A minibinder for an SLH domain-containing protein

Our target is an SLH domain-containing protein: MANKYGEAALMAVRMELYGKAYTPLERWQQSVAKLYPTTPAGQKKGPPRNAFLGLCEAGLVKGIPAGQYSPSNVHKGYAVAAVALLKAGTHRTIPQLWAEVTSDSEEEIPYGAQMDVVLALWKNGLIV

We start from this minibinder: MSEAERAVHRALRQDPNPSLEELAEELERIIRETGEPLAEFFQIVLRVLSRVARRLRRARARR

Folding the sequences together gives this model.
Amino acid sequence: MANKYGEAALMAVRMELYGKAYTPLERWQQSVAKLYPTTPAGQKKGPPRNAFLGLCEAGLVKGIPAGQYSPSNVHKGYAVAAVALLKAGTHRTIPQLWAEVTSDSEEEIPYGAQMDVVLALWKNGLIV
Amino acid sequence: MSEAERAVHRALRQDPNPSLEELAEELERIIRETGEPLAEFFQIVLRVLSRVARRLRRARARR
């Protein structure tokens, strides 16, 4: 895999809590700390974090209730739109999904692993 | 979280087989009926779904 953010999303959802209540952001932060242990930039990368949180906020992630877990941003929208496209069966791959969800932007939006997060959860049966 | 936002979340989750056209229409209806602005990322979702739904509708009409 070229990056570990799909893996981070899986780890965050599957995290054993041992009775503690962790927010989705805390789960994400613990996951990227394990997967990028010596790379602060990898731990702090915003786009995949916000994709994950947006799916959680929309109530689309198994086991994580809907809510408000961070301020609104475009990466949340890209992720939620991508889930709707996957459920409809119209798009399948990262390039297809990314091109579609960013198509309305006047500026070219750099890819930041947002669809890696979405597809990891989708392919593993964690999207509801 | 507002009632409008809960309704949008419910629409996104509850029917794993809605057409994109049906989902886009439901989201438009929720926004119109509430009269309150939703978080910006839901507007992105609506714009994407509406565009794809229109594309699919045009493809069907040509058959």

Nothing here is measured: every structure is computed, and every verdict on binding comes from a predicted interface score.

We begin with V45→S, in the binder's third helix. The modelled interaction gets much stronger. Valine sat against the target's G77, V80 and A81. Serine stays beside V80 and A81 and hydrogen-bonds to the backbone of G77. Glycine leaves its backbone accessible, which may be why a small polar neighbour suits it. This variant becomes the running best.

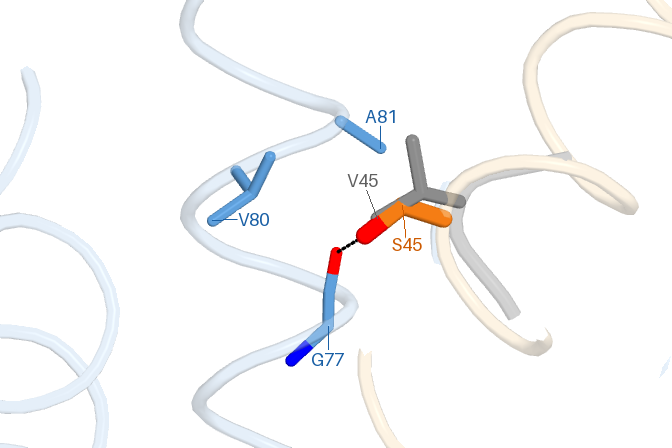
V45→S, with the old side chain in gray, the new one in orange, and target residues G77, V80 and A81 in blue. Here and below, any dashes link polar atoms that lie close in one sampled model; the discussion ignores those that don't recur across predictions.

One turn earlier on that helix, we have F41→S. It ranks far lower. The ring lay across the target's S72, K76 and V80. Serine adds a hydrogen bond to S72 but cannot reach V80, and the binder's L12 leaves V80 too. In this sequence, uncovering that hydrophobic spot may cost more than the new bond returns. The running best stands.

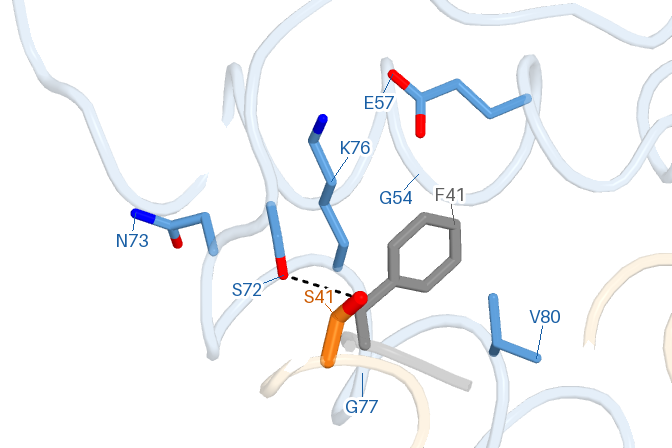
F41→S among target residues including S72, K76 and V80.

Next comes A39→S, in the loop before the third helix. This is predicted to be very damaging. Alanine had no stable partner, and serine only grazes the target's S72. Farther away, the binder's N17 loses a hydrogen bond to the backbone of target K87, but the local contacts don't explain so large a drop. We keep alanine.

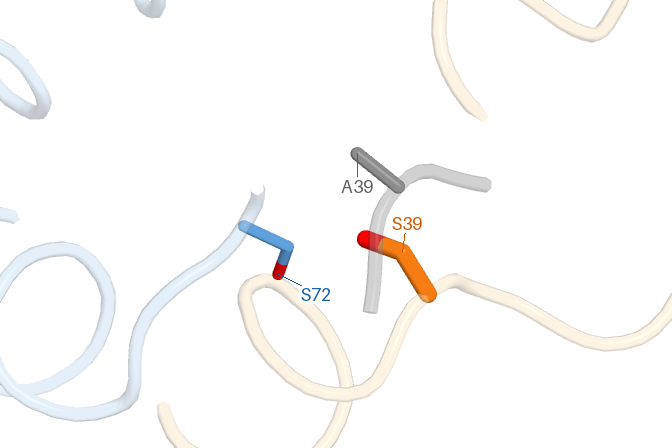
A39→S next to the target's S72.

Now take N17→L + R51→L, in the binder's first loop and third helix. The pair ranks far worse, and the binder can no longer be placed reliably. N17 had bonded to the backbone of target K87, while R51 formed salt bridges with the target's E100 and D104. Leucine's side chain can do neither job, though we can't say which loss matters more. Neither mutation is kept.

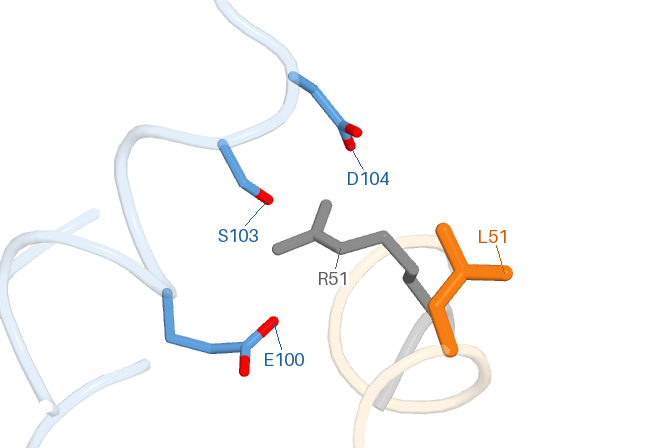
R51→L laid onto the earlier design's pose, with target residues E100, S103 and D104.

Our next step is V8→L + N17→T, in the first helix and the loop after it. The result is superior by the score. Valine made no lasting contact, whereas the longer leucine reaches the target's V80. Threonine stays against target K87 without asparagine's hydrogen bond. Meanwhile the binder's L12 trades V80 for the target's L60 and A84. Broader hydrophobic coverage is a plausible reason, but the credit belongs to the pair, and both enter the running best.

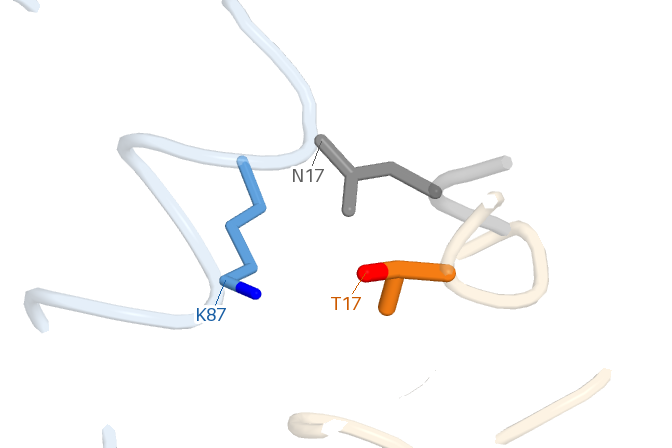
N17→T beside the target's K87.

Back on the third helix, consider E40→I + I44→V. The modelled interaction gets much weaker, leaving no trustworthy arrangement to inspect. Both original residues touched the target's V74, and I44 also met its Y78. We have removed a charge and shortened a hydrophobic side chain at once, so this step can't separate the two. We set it aside.

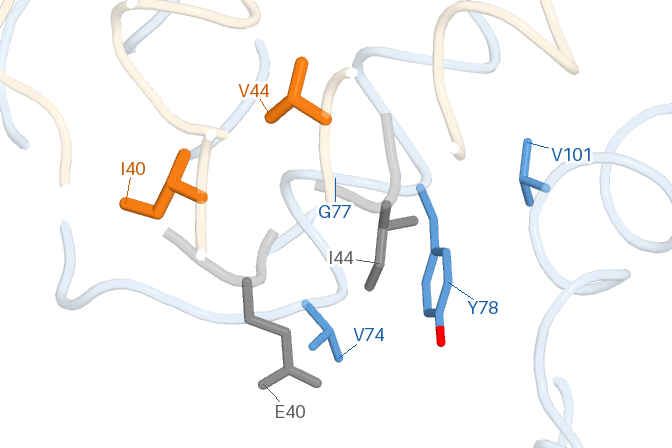
E40→I + I44→V overlaid on the earlier design's pose, near target residues V74, G77, Y78 and V101.

What about L8→F + S45→I, on the first and third helices? That ranks lower. Phenylalanine fails to keep leucine's contact with target V80. Isoleucine rests against the target's G77 and V80, much as the original valine did, but has no hydroxyl for the bond to G77. This fits a preference for serine at 45, although either mutation could contribute. L8 and S45 stay.

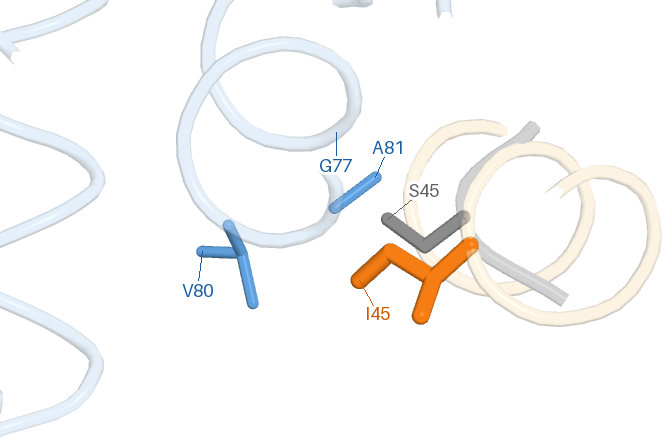
S45→I with the target's G77, V80 and A81.

We turn to H9→R + T17→I, in the first helix and the adjoining loop. By the score, it is far inferior. Locally, both look attractive. Arginine keeps histidine's contact with target A58 and bonds to the backbone of target E57, and isoleucine spreads from the target's K87 to its A84 and A88. However, the binder's L12 lets go of the target's L60 and A84, and its R13 loses a hydrogen bond to A58. Perhaps the new contacts displace more useful ones. The running best is unchanged.

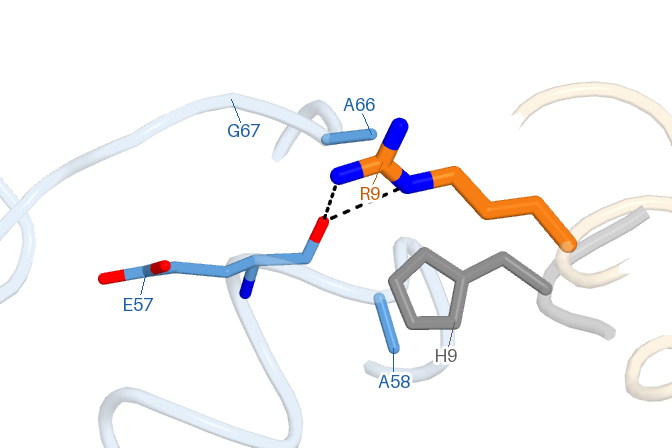
H9→R near target residues E57, A58, A66 and G67.

Then we have R13→H + I44→L, on the first and third helices. This ranks far worse, with no dependable position for the binder. R13 had bonded to the backbone of target A58 and touched G59 next to it, while I44 lay against the target's V74 and Y78. Histidine is shorter than arginine, and leucine branches differently from isoleucine, so either might spoil the fit. Both are dropped.

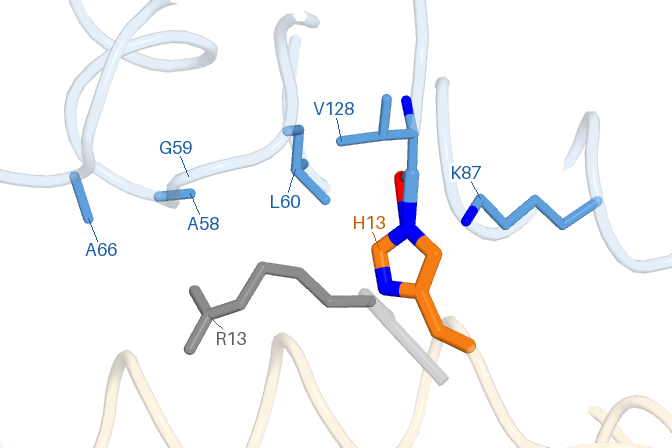
R13→H among target residues including A58, G59 and V128.

The next pair, on the same two helices, is E5→G + R55→M. It is predicted to be severely damaging, and the geometry of the complex becomes uncertain. E5 had a salt bridge to target K76, and R55 had one to target E100. Both replacements are uncharged, and glycine also tends to loosen a helix. Lost charge pairing is a reasonable guess at the cause. We retain both original residues.

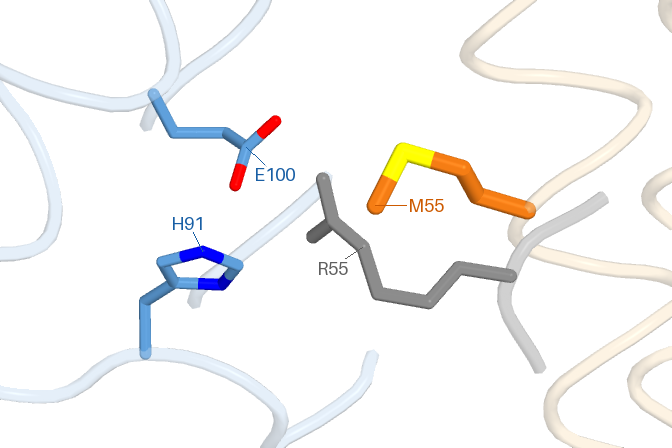
R55→M placed on the earlier design's pose, beside the target's H91 and E100.

Now for a single mutation in the first loop, T17→E. It ranks far lower. Threonine leaned on the target's K87, and you might expect glutamate to pair with that lysine, yet no convincing complex emerges. The contacts don't tell us why, but a nearby opposite charge is evidently no guarantee. Threonine remains.

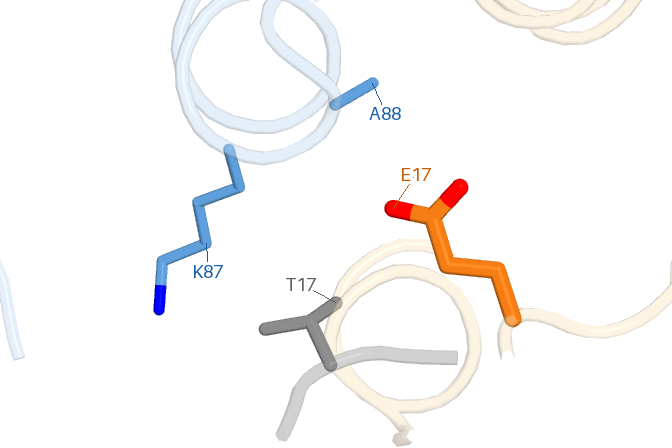
T17→E laid over the earlier design's pose, with target residues K87 and A88.

We return to the third helix for I44→A. The modelled interaction gets far weaker, and the binder's placement is left in doubt. Here position 44 changes alone. Alanine's methyl group is probably too small to cover the target's V74 and Y78 as isoleucine did, so we go on with I44.

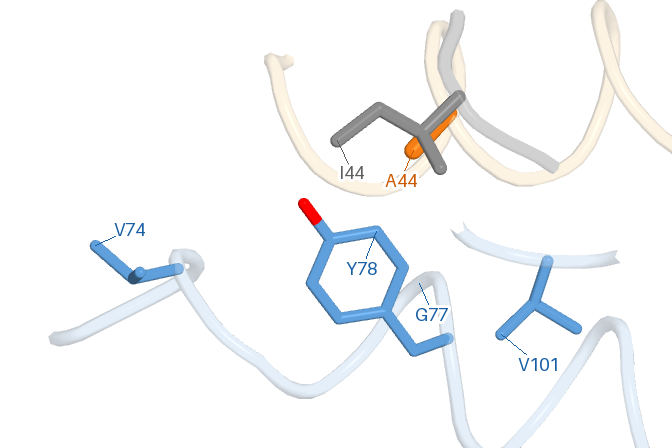
I44→A facing the target's V74, G77, Y78 and V101.

Staying on that helix, we take F41→S + L49→I. This ranks higher. Leucine only skimmed the target's A84, and isoleucine settles against it. Serine at 41 adds a hydrogen bond to target S72, makes another through its backbone, and still touches target K76. Recall that F41→S alone ranked far lower. Back then the ring covered the target's V80, but by now the binder's L8 does so instead, which may make the ring dispensable. L49→I might also be compensating, and we can't distinguish these readings. Both mutations join the running best.

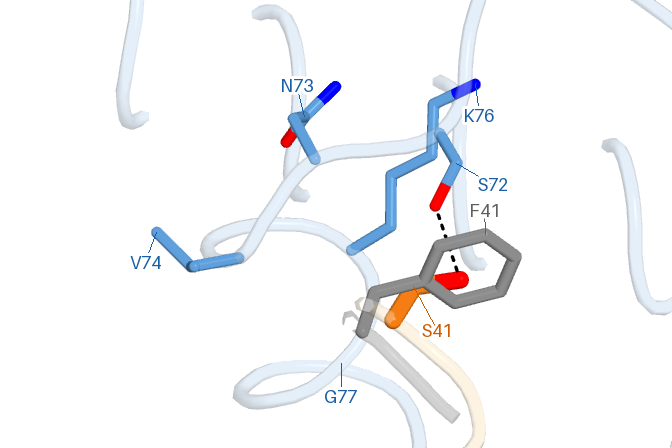
F41→S with target residues S72, N73, V74, K76 and G77.

From there we try R13→S + A39→Q, in the first helix and the loop before the third. The pair is predicted to be tolerated, ranking about the same. Position 13 loses its hydrogen bond to target A58 and now only brushes the target's G59, L60 and V128, while glutamine makes fuller contact with target S72. A loss and a gain may cancel, or both may matter little. We don't carry them forward.

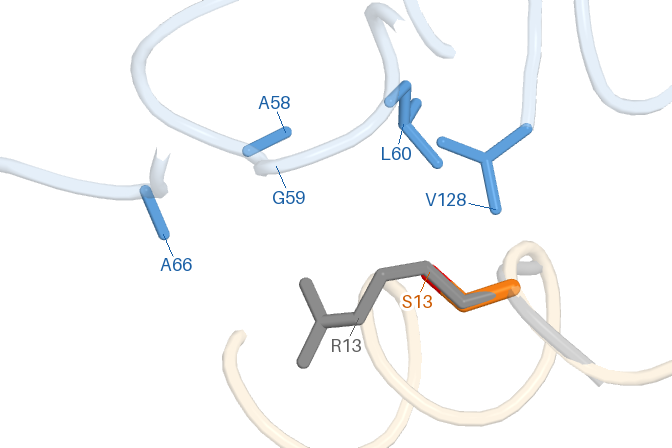
R13→S near target residues including A58, G59, L60 and V128.

Here is I44→V by itself, on the third helix. The ranking is essentially unchanged. Valine meets the target's V74, G77 and Y78 just as isoleucine does, and their shared branching near the backbone may preserve the fit. That casts suspicion on E40→I in the earlier pair, although the surrounding sequence has since changed. The running best keeps isoleucine.

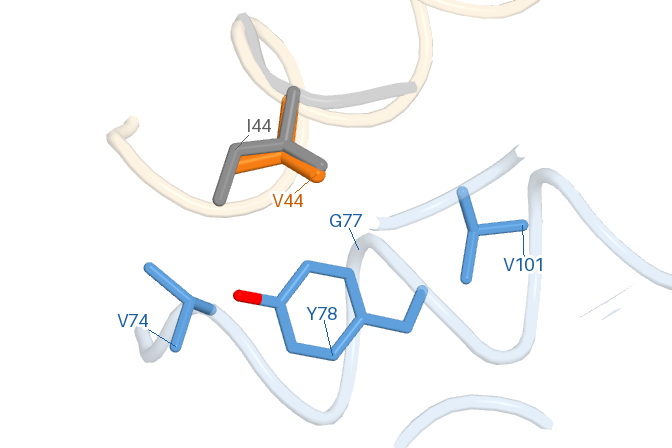
I44→V beside the target's V74, G77, Y78 and V101.

Over on the first helix, we have H9→I + L12→K. It ranks far worse. H9 touched target A58, and L12 lay against the target's L60 and A84, with a backbone hydrogen bond to its K87. Neither replacement finds a steady partner. The binder shifts, bringing its L23 and L27 onto the target's A84 and V80. A charged lysine probably suits that hydrophobic patch poorly, though H9→I may share the blame. The pair is discarded.

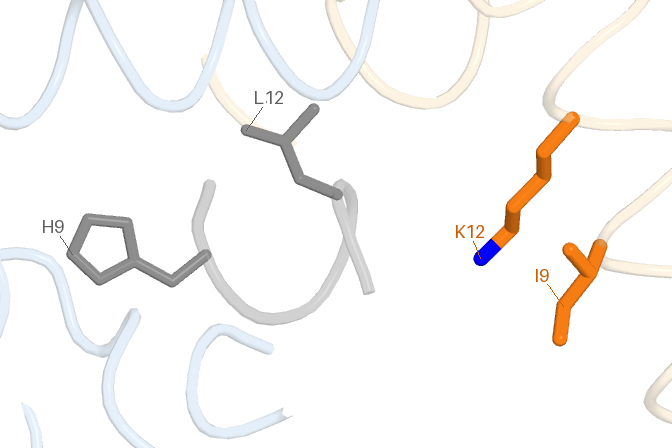
H9→I + L12→K, with the old binder laid onto the new pose and no target residue close enough to draw.

The best design overall therefore carries V8→L + N17→T + F41→S + V45→S + L49→I, and it ranks far higher than the start. Its sequence is: MSEAERALHRALRQDPTPSLEELAEELERIIRETGEPLAESFQISLRVISRVARRLRRARARR

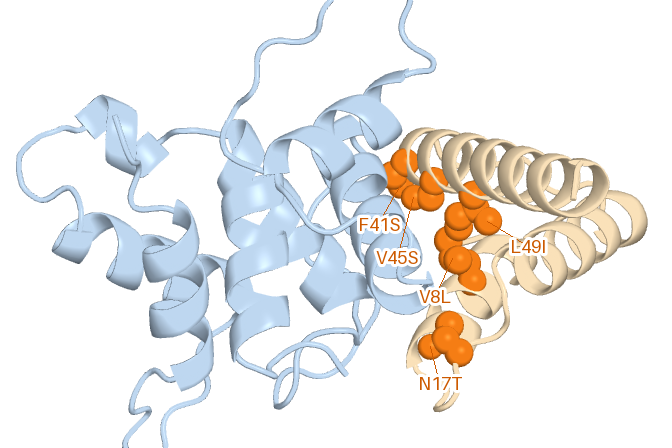
The whole final complex, with the target in pale blue, the binder in pale orange, and side chains that differ from the start as orange spheres.

So what does this target want from a binder? The predictions favor a third helix with branched hydrophobic side chains along its contact face. Isoleucine or valine at 44 covers the target's V74 and Y78, and the binder's V48, I49 and V52 cover the patch around the target's A81, A84 and L85. From the other helices, leucines at 8, 12 and 20 extend that coverage to the target's V80, L60 and A88.

They also favor polar groups in particular places. The clearest case is serine at 45, bonding to the backbone of target G77. Serine at 41 can bond to target S72, but comes out ahead only in a design that also has L8, T17 and I49. At the edge, arginines at 51 and 55 meet the acidic patch of the target's E100 and D104, although each was changed only alongside another mutation.

The predictions argue against alanine at 44, glutamate at 17 and serine at 39. With less certainty, because the mutations came in pairs, they also argue against a charge at 12 and against removing the salt bridges.